Redesigning an antibody Fv against a Variovorax RES domain protein

The antibody covers an exposed strand at the N-terminus of a RES domain-containing protein from an unclassified Variovorax, along with a neighboring strand, a helix and nearby loops. Heavy CDR-H3 pairs with the exposed strand through its backbone, while CDR-H1 and CDR-H2 rest alongside. All structures and binding outcomes here come from computation rather than measurement.

Target sequence: MTLRLFHGTTEQFDSFDTSCMLGAHFGTAAAAAARLHDIAGGEGEVREYEITFQNALEIVDLGTWGFPSVLRELRSKGVLSAAQVDAAYEANNRSDMAGWAFIKDALQAAGYDALRYSNLVEDPGSESFIVLEAEQIGPCDDDEPRPATCRP

Starting design: VH: QVQLQESGPGLVKPSETLSLTCTVSGYPINMRDNLGWIRQPPGKGLEWIGSILVRFSTNYNPSLKTRVTISVDTSKNQFSLKLSSVTAADTAVYYCARIRKYVIIDTGPRTTSVRIWGQGTMVTVSS VL: QSALTQPPSASGSPGQSVTISCTGTSSDDFGGNLYSWYQQHPGKAPKLMIYEDSKRPSGVPDRFSGSKSGNTASLTVSGLQAEDEADYYCSSETDDGLLVFGGGTKLTVL

In silico complex, binder last:
Amino acid sequence: MTLRLFHGTTEQFDSFDTSCMLGAHFGTAAAAAARLHDIAGGEGEVREYEITFQNALEIVDLGTWGFPSVLRELRSKGVLSAAQVDAAYEANNRSDMAGWAFIKDALQAAGYDALRYSNLVEDPGSESFIVLEAEQIGPCDDDEPRPATCRP
Amino acid sequence: QVQLQESGPGLVKPSETLSLTCTVSGYPINMRDNLGWIRQPPGKGLEWIGSILVRFSTNYNPSLKTRVTISVDTSKNQFSLKLSSVTAADTAVYYCARIRKYVIIDTGPRTTSVRIWGQGTMVTVSS
Amino acid sequence: QSALTQPPSASGSPGQSVTISCTGTSSDDFGGNLYSWYQQHPGKAPKLMIYEDSKRPSGVPDRFSGSKSGNTASLTVSGLQAEDEADYYCSSETDDGLLVFGGGTKLTVL
Repeated sequence: MTLRLFHGTTEQFDSFDTSCMLGAHFGTAAAAAARLHDIAGGEGEVREYEITFQNALEIVDLGTWGFPSVLRELRSKGVLSAAQVDAAYEANNRSDMAGWAFIKDALQAAGYDALRYSNLVEDPGSESFIVLEAEQIGPCDDDEPRPATCRP
Repeated sequence: QVQLQESGPGLVKPSETLSLTCTVSGYPINMRDNLGWIRQPPGKGLEWIGSILVRFSTNYNPSLKTRVTISVDTSKNQFSLKLSSVTAADTAVYYCARIRKYVIIDTGPRTTSVRIWGQGTMVTVSS
Repeated sequence: QSALTQPPSASGSPGQSVTISCTGTSSDDFGGNLYSWYQQHPGKAPKLMIYEDSKRPSGVPDRFSGSKSGNTASLTVSGLQAEDEADYYCSSETDDGLLVFGGGTKLTVL
């Protein structure tokens, strides 16, 4: 499926790099704006993107998206066994990239290429999505020559 | 500029498989592209056949679903249509297409638009 | 047989405005979804004229406009010109995500 939705950033990027994190987060314009307000005092830009995925795992809003919090949630959902949690920590001890790669491989092996959660703080009740790979993220309009950006 | 060009046999015997290829130029097919087929019987309106969201999913017209296969060959920058067990009712102009299909998350409406059409190729099912 | 009903024909004189309607059935599936409009000259492929009810792709003149009210989408061609003589198709999605085209309207410039 393809969704048109928003991501807030204080940086200018031509592409996303998700190799050292679970993935990029996308939501409503209100959710993206609220996050920029909380993180950067309202500085930065809310940009519109398209994300494409086949199957999103429903999770709770973790609040913090660090490696331990993600592992606990994925164990709770039955995506990771206790042995796989230990293996994920062993991979993370080698590097952040190796730890996150292990988690993404496990999610994909379970048939998921995205995650979704209901927001608790930023635009409460709206849905947000995490895509695991940068290739799942695209511009809003293909009819225009690149590098035209979507609306802020 | 992105261009789409259909190719394949213009004549197909009843009960056989109609097979068409669309060559995409000016743009490499990526995993997020939505590529599809539309047909138009002579003197009649447009009918949706189906689409493929590359590497993710297919969406086929339910009336054709059991007979239709859409596939992509990224190494050749091509996608294809196979329609099995054809009859005279399958005689039409066939268009390949680049499609924009998405949900607007803020308000929830869905949309599909055909942004780029091929030139069309006539396929006659002889009877 | 389309779930989207268009008048089979419409006409106008050069310089006038013509509105073509596209009405969904009494189902609630088309009222929540966005419409597109296509122009097709004889022997040619269709061309996208309007998407998301009212947006124009780059290169489409602003004398083509779209709107929607309830289950009825409308295409308006203002400043009618001879080259506007063509078939016009609307489209939208069903609740099941099926793309449906209207039956088409033949626009004649008098």

Numbering is sequential along each chain. Antibody residues are marked heavy or light, and each mutant is built from the incumbent, the best design so far.

1. Heavy R32->M + heavy L53->P + heavy F56->W replaces three residues around target T52. The arginine also hydrogen-bonds to the backbone of target E135. Here is the takeaway for these substitutions: predicted binding deteriorates sharply. No reliable pose emerges. Losing that bond or constraining CDR-H2 with proline could be responsible, and the starting design remains the incumbent.

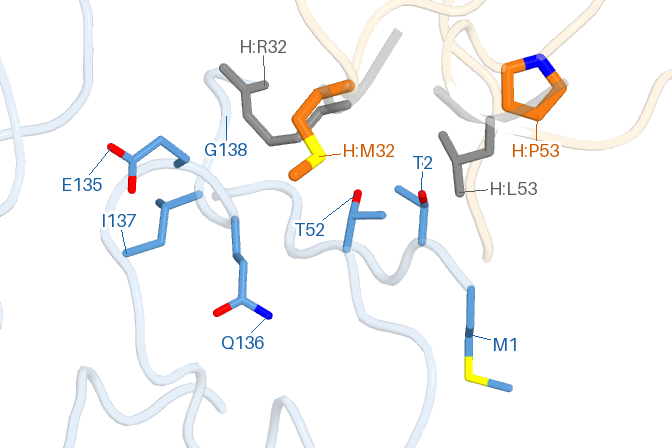
Heavy R32->M + heavy L53->P near target M1, T52 and E135, with old side chains gray, new ones orange and target residues blue. Throughout, dashed lines are the polar contacts of just the one model drawn; the text goes by what most predictions agree on, which may be fewer bonds.

2. Heavy R32->V + light Y51->W changes the arginine lying against target T52, Q136 and I137, and a framework tyrosine that grazes target D141. When the pair is applied, contact with the target is expected to weaken greatly. The antibody cannot be placed with confidence. Valine may be too short to stand in for arginine, although the bulky tryptophan could also contribute.

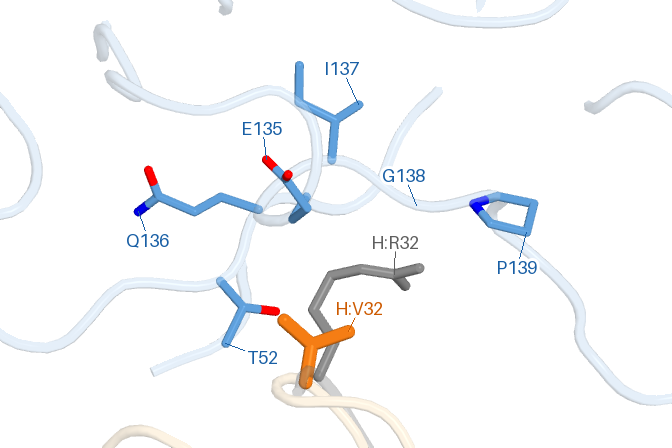
Heavy R32->V, laid onto the incumbent's pose near target T52, Q136 and I137.

3. Heavy F56->I + heavy R98->G removes a ring touching target T52, F53 and Q54, and an arginine with no lasting target contact. The combination probably impairs modelled binding severely. With no dependable pose, the cause is uncertain: isoleucine offers less packing surface, and glycine may loosen the base of CDR-H3.

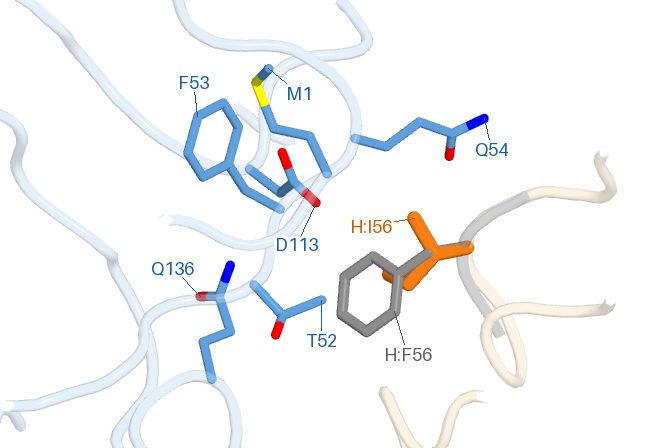
Heavy F56->I, laid onto the incumbent's pose near target T52, F53 and Q54.

4. Heavy R32->P + heavy L53->I + heavy Y102->K alters all three heavy loops. The first two residues meet target T52, while the tyrosine touches target T2 and hydrogen-bonds to target R4. This set is a large predicted loss for binding. No clear pose results. Proline may distort CDR-H1, and lysine would bring positive charge near target R4.

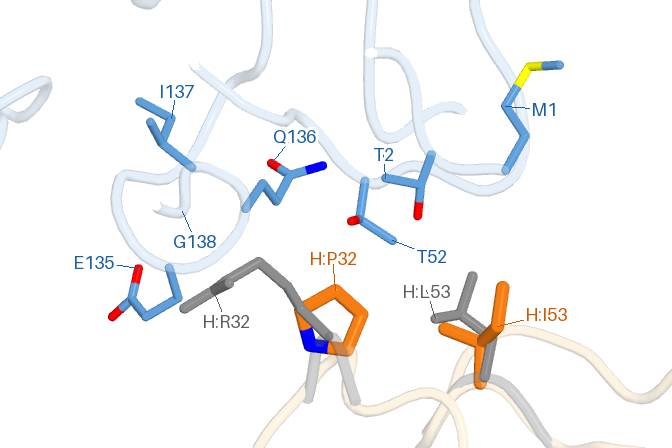
Heavy R32->P + heavy L53->I, laid onto the incumbent's pose near target M1, T52 and E135.

5. Heavy D106->M + light P57->Y replaces an aspartate that touches target F6 and T28 and hydrogen-bonds to the backbone of target A29. The proline only brushes target D143. With these substitutions, the modelled antibody appears to bind far less tightly. Its placement becomes uncertain, perhaps because methionine cannot reproduce the carboxylate's hydrogen bond.

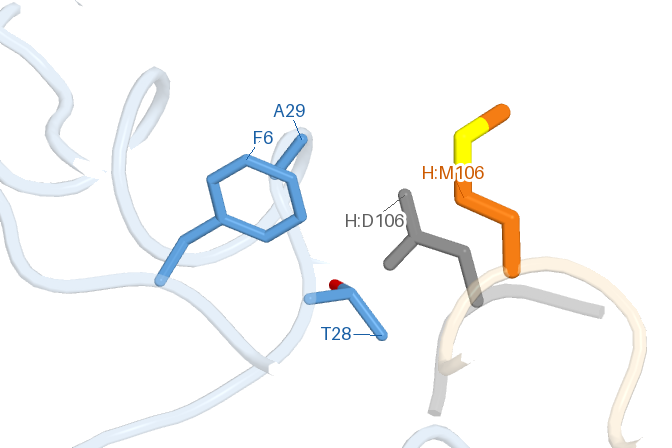
Heavy D106->M, laid onto the incumbent's pose near target F6, T28 and A29.

6. Heavy M31->H + heavy I105->Q changes a methionine resting on target E135 and an isoleucine that lies against target L5 and pairs with the backbone of target R4. The mutant is predicted to bind much less avidly than the incumbent. There is no trustworthy pose, but both replacements are more polar and may sacrifice hydrophobic packing.

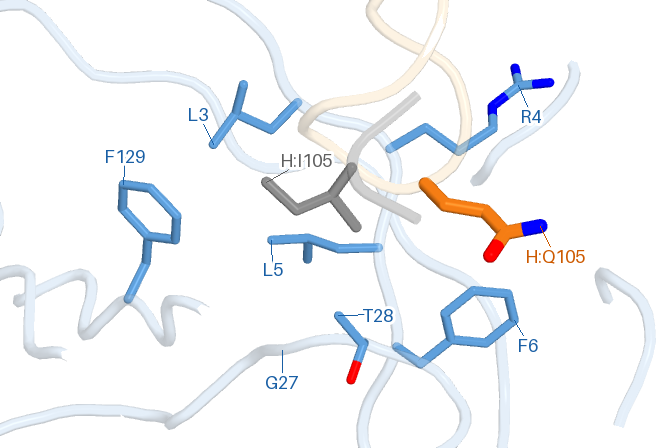
Heavy I105->Q, laid onto the incumbent's pose near target L3, R4 and L5.

7. Heavy Y102->H + heavy I104->F + light E52->P surrounds target R4, where the old residues supply a hydrogen bond, a glancing contact and a salt bridge, respectively. The takeaway is that computed binding deteriorates steeply. No convincing complex forms. Disrupting the arginine's partners is a plausible cause, though no single substitution can be blamed.

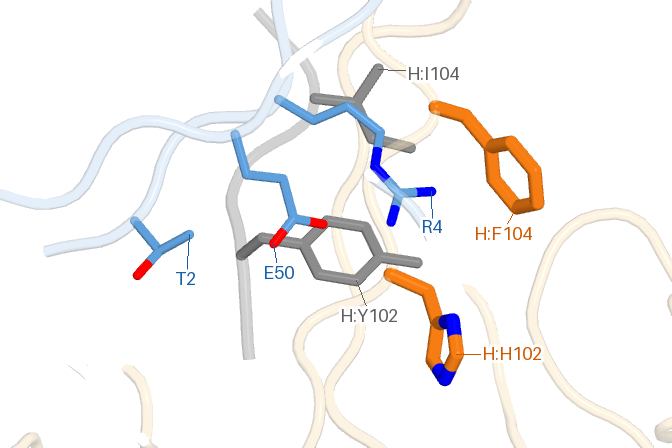
Heavy Y102->H + heavy I104->F, laid onto the incumbent's pose near target T2, R4 and E50.

8. Heavy S57->N + heavy D106->E changes a serine without stable target contact and lengthens the acid beside target F6, T28 and A29. When both are applied, modelled contact with the target should strengthen. Glutamate keeps the aspartate's contacts, asparagine grazes target M1, and heavy I105 now reaches target L3. The longer acid may let CDR-H3 settle more closely, but its effect is not isolated. This mutant becomes the incumbent.

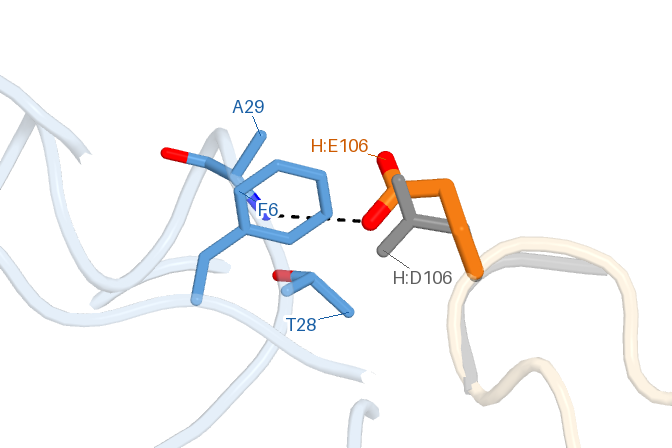
Heavy D106->E beside target F6, T28 and A29.

9. Heavy Y102->K + light P57->H replaces the tyrosine against target T2 and R4, and a proline that now has no persistent target contact. The pair probably impairs computed binding severely. The pose is unresolved. As in mutant 4, lysine may be repelled by target R4, although losing proline could also reshape CDR-L2.

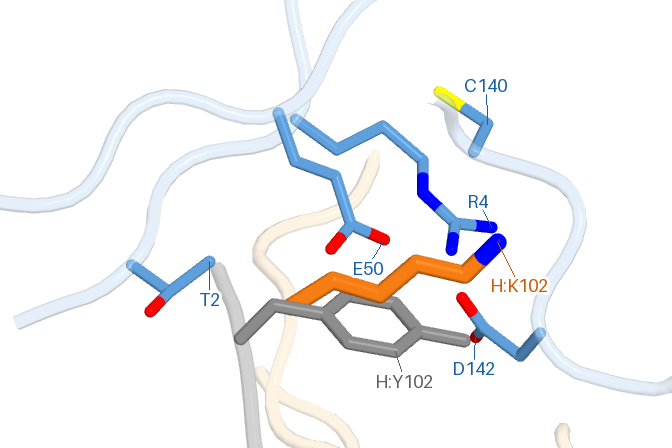
Heavy Y102->K, laid onto the incumbent's pose near target T2, R4 and E50.

10. Heavy R100->Y + heavy E106->N + light P57->K changes an arginine that sits near target R4 and forms salt bridges with target E50 and D142, the glutamate bonded to target A29, and the same proline. Together they are a major loss for predicted binding. No pose is dependable. Tyrosine cannot form those salt bridges, and asparagine may accept the backbone hydrogen bond less well.

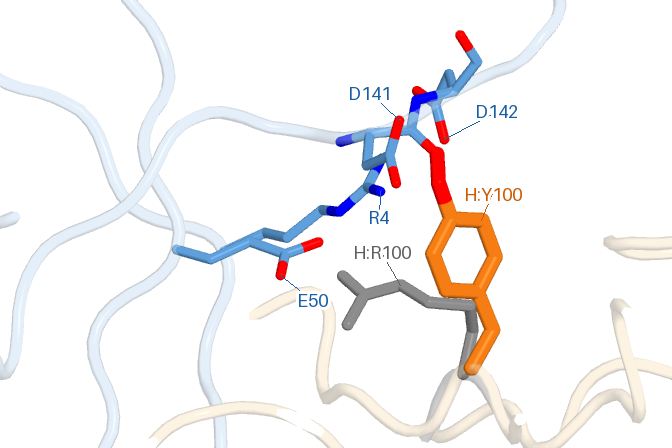
Heavy R100->Y near target R4, E50 and D142.

11. Heavy R32->F + heavy V103->Q + heavy E106->A replaces the residues bonded to the backbone of target E135 and A29, plus a valine that touches target L3 and pairs with target T2 and R4. With this set, the antibody appears in the prediction to bind much less tightly. It finds no settled position, possibly because phenylalanine and alanine side chains cannot supply the lost hydrogen bonds.

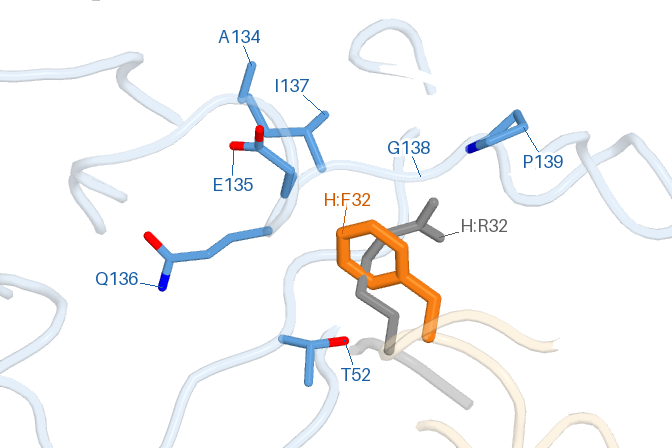
Heavy R32->F near target T52, E135, Q136 and I137.

12. Heavy Y102->V + heavy V103->E changes adjacent residues running along target T2, L3 and R4. This mutant is expected to bind more avidly than the incumbent. Heavy V102 gives up the tyrosine's hydrogen bond but touches target R4 and E50, while heavy E103 retains the backbone pairing and contact with target L3. Elsewhere, heavy N57 hydrogen-bonds to target Q54, heavy M31 reaches target Q136, and heavy I104 settles against target R4. Valine's preference for extended strands may help, though either substitution could be responsible. Both are carried forward.

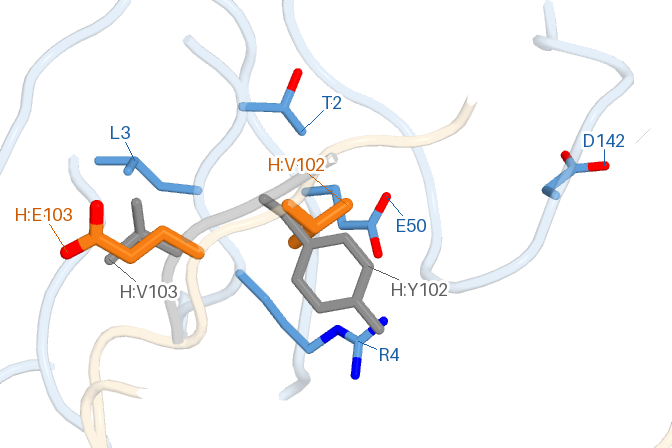
Heavy Y102->V + heavy V103->E beside target T2, L3, R4 and E50.

13. Heavy M31->I + heavy I105->Y + heavy P109->K changes the methionine on target E135 and Q136, the isoleucine on target L3 and L5, and a proline without sustained target contact. The takeaway here is that predicted binding improves. Heavy I31 keeps the same neighbors, and heavy K109 remains unengaged. Heavy Y105 preserves the old contacts, extends to target T28, E127 and F129, and hydrogen-bonds to the backbone of target E127. Heavy R32 gains a bond to the backbone of target I137, while heavy E106 leaves target F6. The tyrosine's broader fit is a likely contributor, but is not tested alone. All three substitutions enter the incumbent.

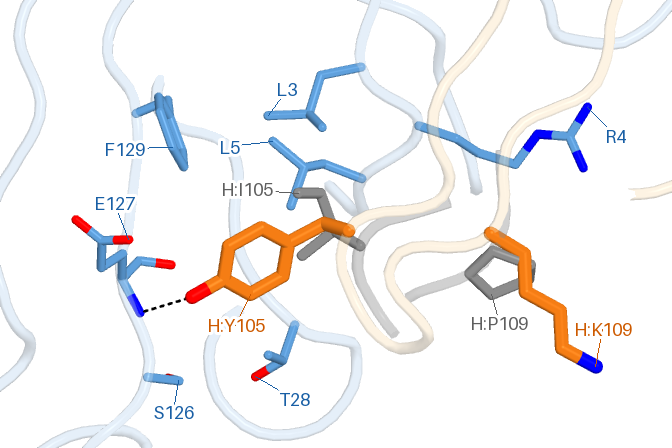
Heavy I105->Y + heavy P109->K, with target L3, L5, T28, E127 and F129.

14. Heavy F56->L + heavy Y105->R removes the ring against target Q54 and the ring among target L3, L5, T28, E127 and F129. When the pair is applied, predicted contact with the target should weaken. Leucine makes no lasting contact. Arginine forms a salt bridge with target E127 but loses the bond to its backbone and the contact with target T28. Heavy R32 loses some contact with target E135 and I137, and heavy E106 shifts from target T28 to F6. The new charge pair apparently does not repay these losses, and the incumbent stands.

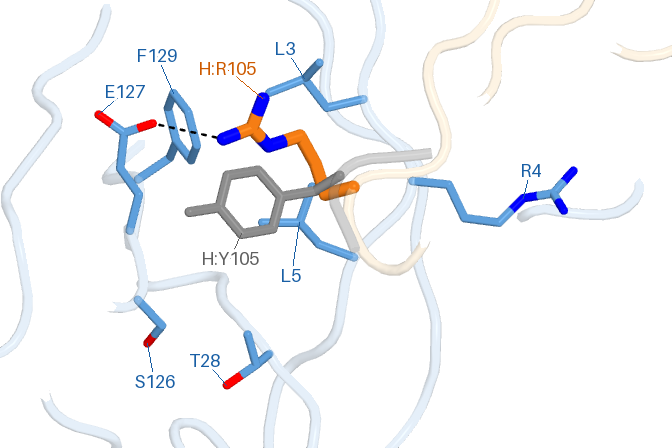
Heavy Y105->R among target L3, L5, T28, E127 and F129.

The best design is mutant 13, which is predicted to bind far better than the start. Its light chain is unchanged, and its heavy chain carries M31->I + S57->N + Y102->V + V103->E + I105->Y + D106->E + P109->K.

Final design: VH: QVQLQESGPGLVKPSETLSLTCTVSGYPINIRDNLGWIRQPPGKGLEWIGSILVRFNTNYNPSLKTRVTISVDTSKNQFSLKLSSVTAADTAVYYCARIRKVEIYETGKRTTSVRIWGQGTMVTVSS VL: QSALTQPPSASGSPGQSVTISCTGTSSDDFGGNLYSWYQQHPGKAPKLMIYEDSKRPSGVPDRFSGSKSGNTASLTVSGLQAEDEADYYCSSETDDGLLVFGGGTKLTVL

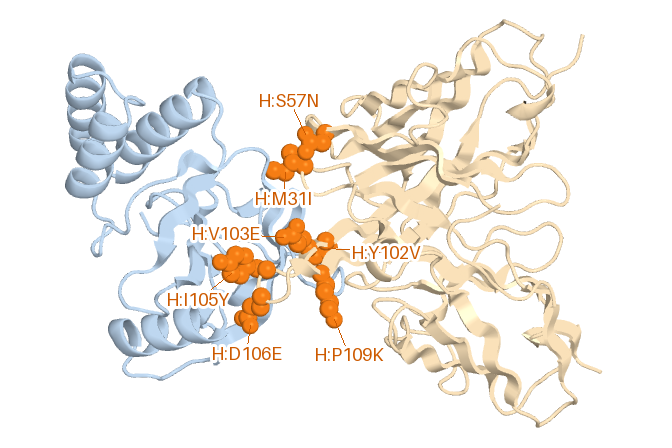
The final complex, with the target pale blue, the antibody pale orange and side chains that differ from the start as orange spheres.

Against this target, the predictions favor a CDR-H3 whose backbone pairs with target T2 and R4 through heavy positions 103 and 105. Along that strand they favor a compact valine at heavy 102 together with glutamate at heavy 103, and a tyrosine at heavy 105 that covers target L3, L5 and F129 while bonding to the backbone of target E127. Heavy 106 appears to need an acid for the backbone of target A29.

Around this core, the favored design keeps heavy R32 against target E135 to I137, hydrophobic side chains at heavy 31, 53 and 104, and phenylalanine and asparagine at heavy 56 and 57 beside target Q54. Salt bridges join heavy R100 to target E50, heavy R115 to target D142, and light E52 to target R4. The predictions argue against replacing heavy R32 or F56, placing lysine at heavy 102, neutralizing heavy 106, or removing the charges at heavy 100 and light 52. Because every mutant combines substitutions, each of these preferences remains an inference.